# A minibinder on a LytTr domain, side chain by side chain

The starting design is a helical minibinder of 72 residues that lays its third helix across a LytTr DNA-binding domain protein from Clostridia, with its first helix touching down alongside.

Target sequence: MNKLKVTLNHIEEEKQENAILNLHKSNQHSDEIISYLEKENFRTENIACTVDGKLHYVPFFEIIFIESSSNIQILHTQNNSYKCSKRLYELEKILPTYFLRISKSSILNLRYVSVYKPAASGLMKAELINGQEVYISRNYVKKLKEVLTGGK

Starting binder: SKEARLEALIARMRELIRKLDDEGFSSDDFRQFESAYLQYKELVVGASEEFENLLLRFPLMYAVFAAEYAAQ

The two are predicted to dock like this:
């Protein structure tokens, strides 16, 4: 059984980019590949999620914060929320450095923080550009200090 | 160069975080950290994405130390 031959060609910047998929038959999976290409999802890193049984790709830069409840991870963007099956510890490994794990249940995109303020019981509060607030636990403040001072 | 100055400010902020956390809080060390932080924040505008992304962690540390300084 022969595998699909895939070739990447680097072309001059002034030439129009294209993609051609030569298949004997199309199906749901090939249609998903075409959609991925048409939406330019290959140009930026993203997280695949499912919305109403269909694949949706959420670019990292659109994610404001991620929270976990009952083994379900929710990606929050400005206008939508998306369910994701990857655990927070798995997401930490793939997300860029402008994301920070801030508690047992949350990862924050630091680019969306407007201001930090002290909160009750030694917590820190991050006020986000979209008007939301999230809390940073003492343990995770301590972990950040260790990373910044070369403890890890 | 701009990059060299940014790297020097990063190194200074890291050392001051260590001193403030490990060697006991000092108002003088905090004022030095605040000065370095404000200089970095201003200088990083228009710098590479790497320097801007690294900056994103220091505001939390500044807020933590500023709250401790205000309690003095």
């Amino acid at each position: 059984m022969n595998k699909l031959k895939v070739t990447l060609n680097h072309i001059e910047e002034e030439k129009q980019e294209n993609a051609i998929l030569n298949l004997h038959k199309s199906n749901q999976h090939s249609d998903e590949i075409i959609s991925y290409l048409e939406k330019e999802n290959f140009r930026t890193e993203n997280i695949a999620c499912t919305v109403d049984g269909k694949l949706h790709y959420v670019p990292f830069f659109e994610i404001i914060f991620i929270e976990s409840s009952s083994n379900i991870q929710i990606l929050h963007t400005q206008n939508n929320s998306y369910k994701c099956s990857k655990r927070l510890y798995e997401l930490e490994k793939i997300l860029p450095t402008y994301f920070l794990r801030i508690s047992k249940s949350s990862i924050l995109n630091l680019r969306y923080v407007s201001v930090y303020k002290p909160a009750a019981s030694g917590l820190m509060k991050a006020e986000l550009i979209n008007g939301q607030e999230v809390y940073i636990s003492r343990n995770y403040v301590k972990k950040l200090k260790e990373v910044l001072t070369g403890g890890k | 160069s701009k990059e060299a100055r940014l790297e020097a400010l990063i190194a200074r902020m890291r050392e001051l975080i260590r001193k403030l956390d490990d060697e006991g809080f000092s108002s003088d060390d905090f004022r030095q950290f605040e000065s370095a932080y404000l200089q970095y924040k201003e200088l990083v505008v228009g710098a590479s994405e790497e320097f801007e992304n690294l900056l994103l962690r220091f505001p939390l540390m500044y807020a933590v130390f500023a709250a401790e300084y205000a309690a003095q």

Helix 3 of the binder runs from E49 and N53, which meet target R111, to A67, which rests on target P118. In between, it crosses a largely nonpolar surface made of the target's loop residue Y98, its strand residues Y116, M124 and I136, and its helical residues L110, L144 and L148. From helix 1, the binder's R14, I17 and D21 face target K145, L148 and T149.

The structures and binding effects described here are all computed, and it would take experiments to confirm them. Each step makes one edit to the binder and is compared with the best design so far.

## Around target L148

Step 1 is R57F. Binder R57 lies against target L110, L144 and L148 and hydrogen-bonds to the backbone of target T97 and F99. The modeled complex suggests that R57F loosens binding, so arginine stays. The ring reaches the same leucines and target T97, but it cannot make the hydrogen bonds, and binder N53 comes away from target Y98. Nonpolar contact alone may not satisfy this position.

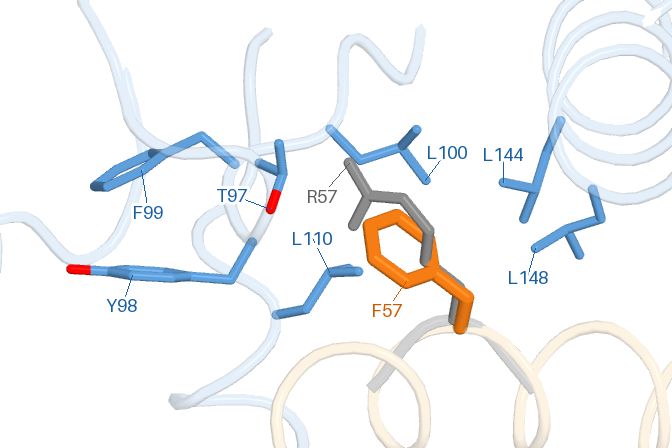
R57F near target T97, F99, L110, L144 and L148, with the old side chain in gray, the new one in orange and target residues in blue. Here and below, any dashes link polar atoms that lie close in one sampled model; the text follows the consensus of the predictions, so the two can differ.

Step 2 is I17N, on helix 1, where the isoleucine rests against target L148 and T149. In the prediction, this variant falls far behind the starting design. It has no reliable placement on the target, so there are no new contacts to read. My inference is that a small polar amide is a poor cover for the target's leucine.

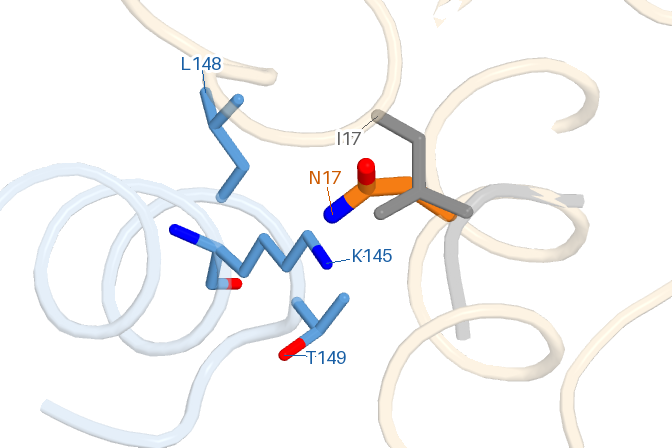
I17N, superimposed on the earlier design's pose, beside target K145, L148 and T149.

For step 3, let's talk about F58L, at a phenylalanine whose partner is target L148. The edit is predicted to hurt binding. Leucine makes no lasting contact with the target, and farther along the helix binder E49 and N53 both release target R111, while N53 also leaves target Y98. The ring's reach probably helps keep the whole helix seated.

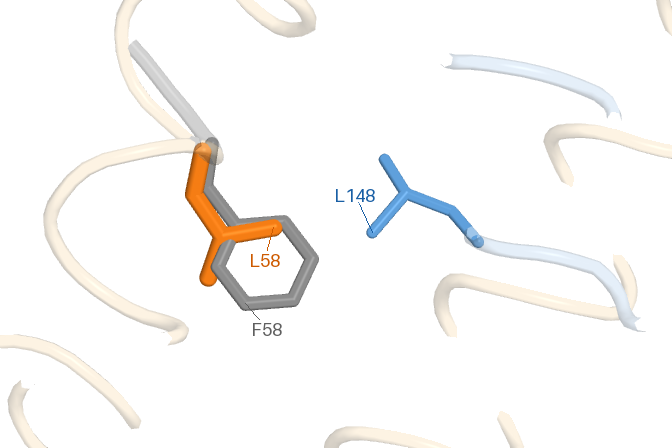
F58L shown with target L148.

## Along helix 3, over the target's strands and loop

Step 4 is L60Y. Binder L60 sits among target Y116, M124, I136 and L144, where strands meet a helix. The variant's computed grip on the target loosens sharply, and no convincing bound arrangement emerges. Tyrosine is likely too large for this hollow, and it also brings a hydroxyl into mostly nonpolar surroundings.

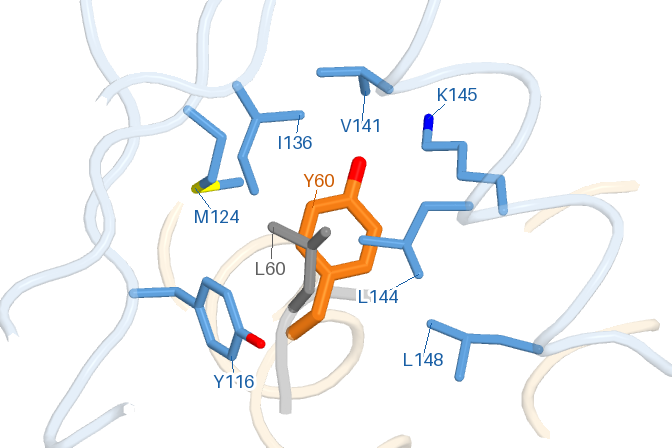
L60Y among target Y116, M124, I136, V141 and L144.

Step 5 is N53L, replacing an asparagine that touches target Y98 and hydrogen-bonds to target R111. With N53L, predicted binding holds about steady, and the edit is not carried forward. Leucine still touches target Y98 but gives up the hydrogen bond. Either that bond is worth little, or a more hydrophobic contact with the ring makes up for it.

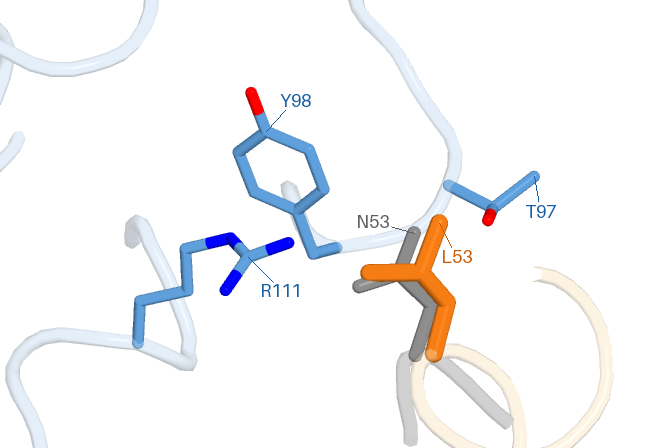
N53L beside target T97, Y98 and R111.

Step 6, L60F, returns to the leucine nested among target Y116, M124, I136 and L144. The result is expected to be a much poorer binder than the starting design. Phenylalanine keeps those partners and adds target V141, while binder R57 loses its hydrogen bond to the backbone of target F99. Since the ring fares badly with or without a hydroxyl, bulk or shape looks like the main problem.

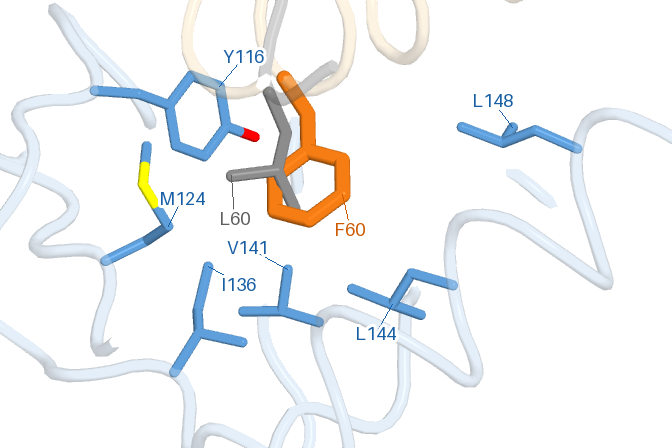
L60F among target Y116, M124, I136, V141 and L144.

Step 7 is V64F, one turn along, where the valine touches target M124. The model suggests that V64F weakens the hold on the target. The ring spans target M124, R138 and V141, while binder R14 picks up target T149 and binder R57 picks up target T97 and V147. These gains do not explain the result, though they may reflect a binder shifting to make room.

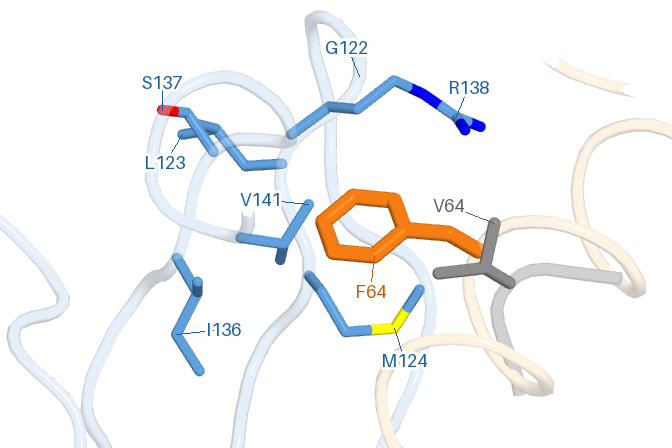
V64F with target M124, I136, R138 and V141.

## Facing the target helix from L144 to T149

Step 8 is R14W. Binder R14 leans on target L148 and donates a hydrogen bond to its backbone. By the computed comparison, R14W underperforms the starting design by a wide margin. Tryptophan still touches target L148, but the hydrogen bond is gone, binder I17 loses target L148 and T149, and binder N53 loses target Y98. The rigid indole may be holding helix 1 off the surface.

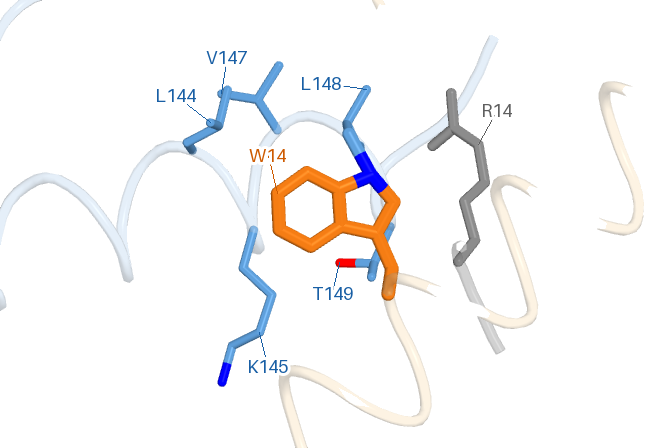
R14W near target L144, K145, V147, L148 and T149.

For step 9, let's take M61R, at a methionine lying across target L144, K145 and L148. The edit is predicted to hurt binding badly, and the binder's position on the target becomes uncertain. Arginine would put a positive charge against two leucines and beside a lysine, so both the cost of shedding water and charge repulsion are plausible causes.

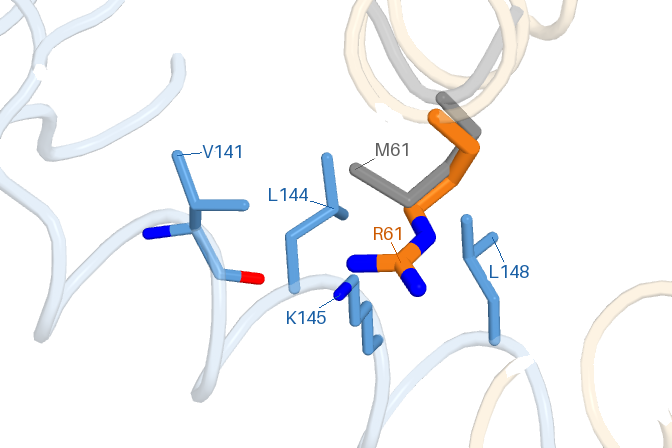
M61R, overlaid on the earlier design's pose, with target V141, L144, K145 and L148.

Step 10 is I17H, again replacing the isoleucine on target L148 and T149. The modeled grip of this variant is far looser, and its docking is too doubtful to interpret. Histidine is larger than asparagine, but its flat, polar ring is probably no substitute for a branched hydrocarbon.

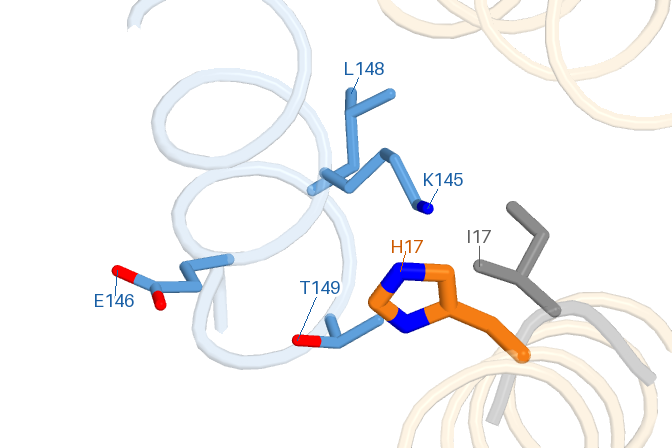
I17H beside target K145, E146, L148 and T149.

Step 11, I17E, puts an acid in place of that same contact with target L148 and T149. With I17E, predicted binding weakens greatly, and no dependable complex results. Glutamate could in principle pair with nearby target K145, but binder D21 already does so. Three polar replacements with the same outcome suggest that position 17 needs to be nonpolar.

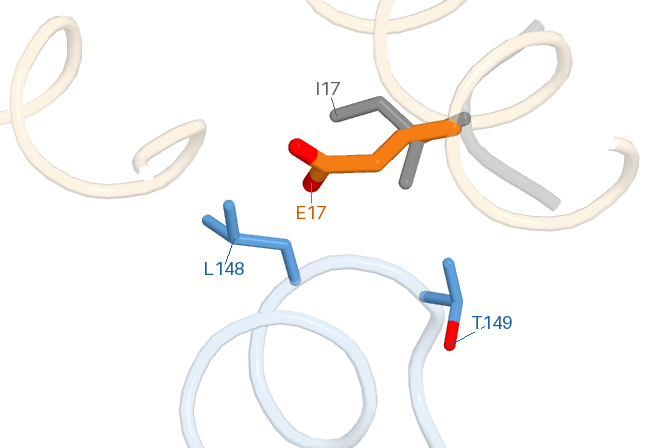
I17E, placed on the earlier design's pose, next to target L148 and T149.

## The middle of helix 3

Step 12 is L56K. Binder L56 is tucked against target Y98 and L110. The variant is predicted to be a far poorer binder than the starting design, which is still the best design so far. The model cannot place it with any assurance. Presumably lysine covers the ring and the leucine less well, and its charge may be unwelcome near target R111.

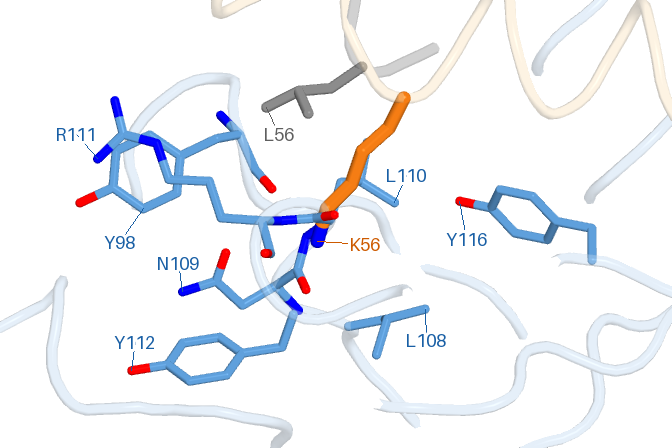
L56K, superimposed on the earlier design's pose, near target Y98, L110, R111 and Y116.

Step 13 is R57K, at the arginine that touches target L110, L144 and L148 and bonds to the backbone of target T97 and F99. The modeled complex suggests that R57K tightens binding, and this becomes the best design so far. Lysine keeps only target L144 and L148, so the contacts do not account for the gain. Perhaps its slimmer chain fits the leucines with less strain while leaving the charge in water.

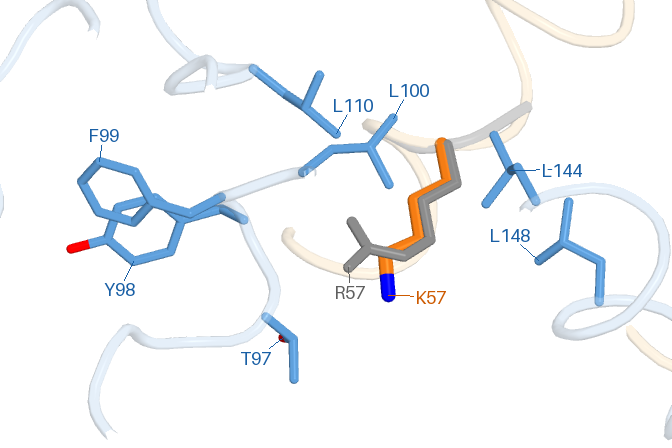
R57K with target T97, F99, L110, L144 and L148.

For step 14, let's take M61I, added on top of R57K. The methionine contacts target L144, K145 and L148. In the prediction, M61I outperforms the best design so far, and it is carried forward. Isoleucine has the same partners, while binder I17 slips off target L148 and binder L56 off target R111. A plausible reason for the gain is that isoleucine stays nonpolar, unlike arginine, and has less flexibility to lose on binding than methionine.

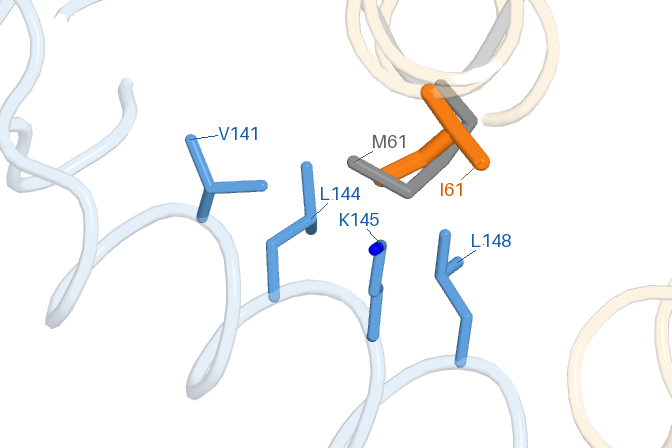
M61I against target V141, L144, K145 and L148.

Step 15 is K57I, made on R57K+M61I, in which binder K57 lies along target L144 and L148. The edit is expected to hurt binding. Isoleucine touches both leucines and binder L56 regains target R111, but binder F58 loses target L148. A side chain that branches close to the backbone may disturb the neighboring ring.

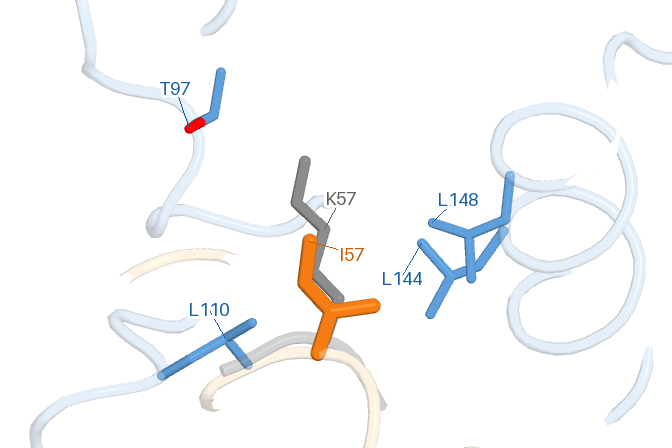
K57I near target T97, L110, L144 and L148.

Step 16, K57V, sets a smaller branched residue where the lysine meets target L144 and L148. The variant's predicted grip loosens. Valine retains both leucines, and once more binder L56 gains target R111 as binder F58 leaves target L148. Trimming a carbon does not remove the penalty, so size alone seems an unlikely cause.

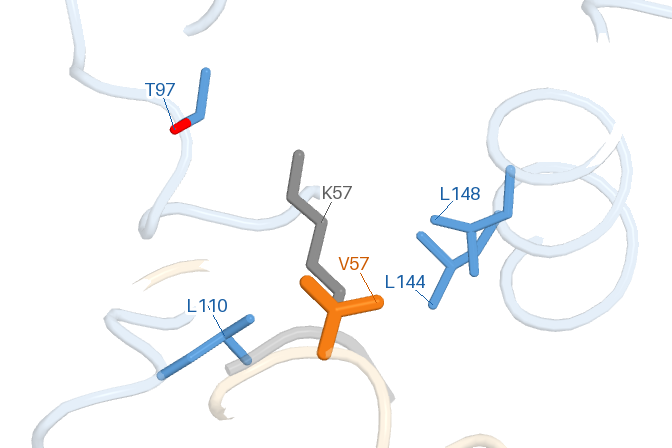
K57V near target T97, L110, L144 and L148.

Step 17 is F58Y, which adds a hydroxyl to the ring resting on target L148. With F58Y, computed binding weakens drastically, and the model offers no trustworthy view of the complex. The tip of the ring may have no room or no partner for a polar group, whether at the interface or within the binder. Taken with F58L, this suggests that the position needs both reach and a nonpolar edge.

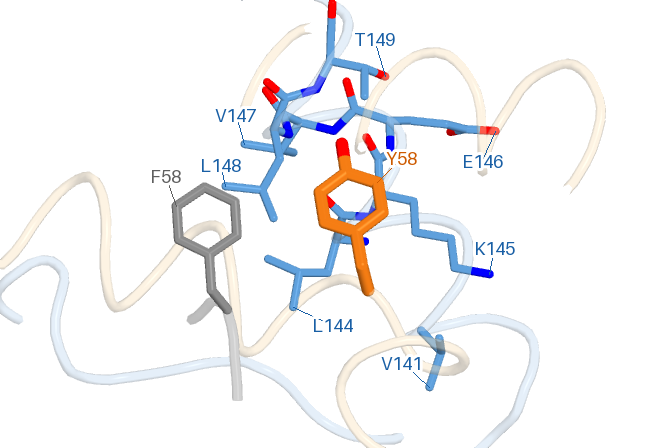
F58Y, overlaid on the earlier design's pose, with target L144, K145, L148 and T149.

Step 18 is K57L, again at the lysine on target L144 and L148. The model rates it a poorer binder than the best design so far, so lysine stays. Leucine keeps both contacts and binder L56 gains target R111, this time with no loss at binder F58. Disturbing that ring therefore cannot be the whole story. Every nonpolar residue tried here trails the charged one it replaces, which points to a preference for a flexible stem with a positive tip.

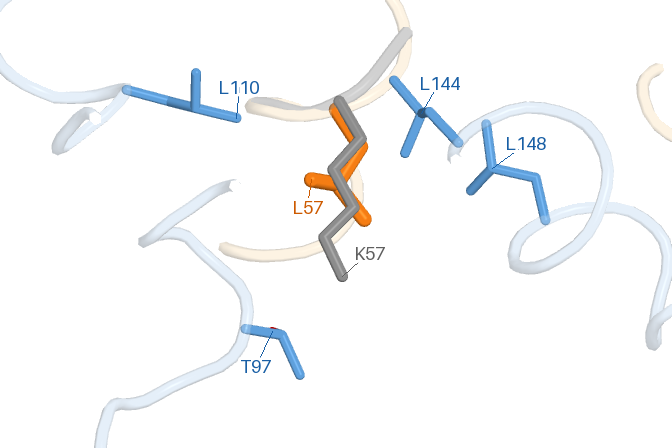
K57L near target T97, L110, L144 and L148.

## Beside target V113 to Y116

Step 19 is P59R. Binder P59 lies within helix 3 and touches target Y116. The modeled complex suggests that P59R tightens binding relative to R57K+M61I, and the edit is kept. Arginine stays against target Y116 and adds hydrogen bonds to the backbone of target V113 and S114. Binder N53 gains a hydrogen bond to target T97 and binder L56 contacts target R111, although binder L60 loses target M124. The new backbone bonds are a likely source of the gain. Removing proline may also relax the helix, and this edit cannot separate the two effects.

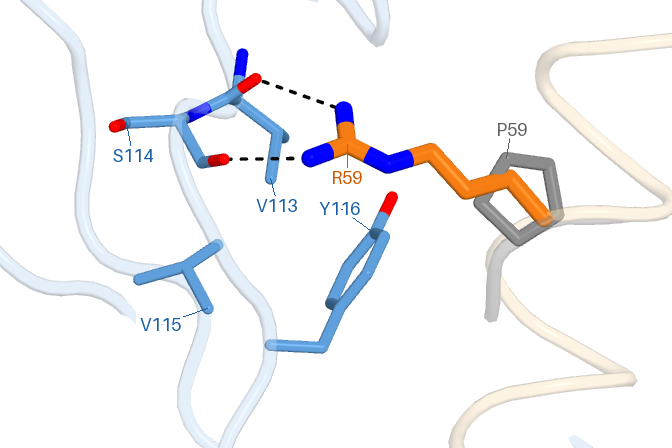
P59R beside target V113, S114, V115 and Y116.

## The interface as a whole

The best design overall is R57K+M61I+P59R. It is predicted to bind far better than the start, and its interface is modeled with confidence.

Final binder: SKEARLEALIARMRELIRKLDDEGFSSDDFRQFESAYLQYKELVVGASEEFENLLLKFRLIYAVFAAEYAAQ

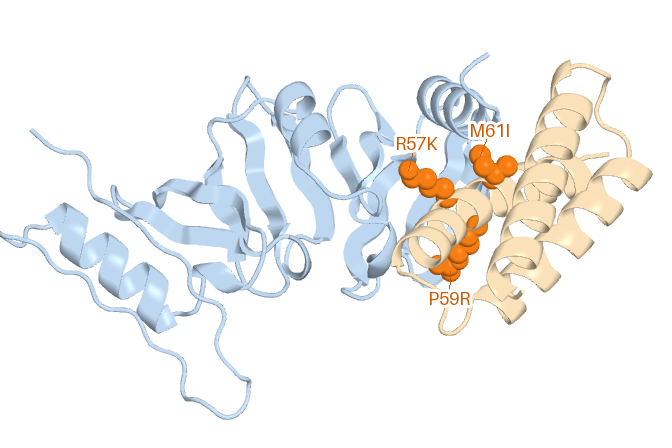
The whole final complex, with the target in pale blue, the binder in pale orange and the side chains changed by R57K+M61I+P59R as orange spheres.

The predictions favor a closely fitted nonpolar center. Binder L56 covers target Y98 and L110, binder L60 fits among target Y116, I136 and L144, and binder I17, F58 and I61 gather around the target helix from L144 to T149. Of the residues tried, leucine does best at 56 and 60, isoleucine at 17 and 61, and phenylalanine at 58.

Around that center, they favor long, positively charged side chains whose stems can lie on nonpolar surface. Binder R14 and R59 also reach the target's backbone, while at 57 lysine is preferred even without such bonds. Binder D21 and E49 form salt bridges with target K145 and R111, though no edit tests their worth, and position 53 accepts asparagine or leucine about equally.

The predictions argue against polar or charged replacements at binder positions 17, 56, 58 and 61, aromatic bulk at 14, 60 and 64, and a purely nonpolar residue at 57. They also caution against judging an edit by how much it touches: V64F adds contacts and fares worse, whereas R57K sheds them and fares better.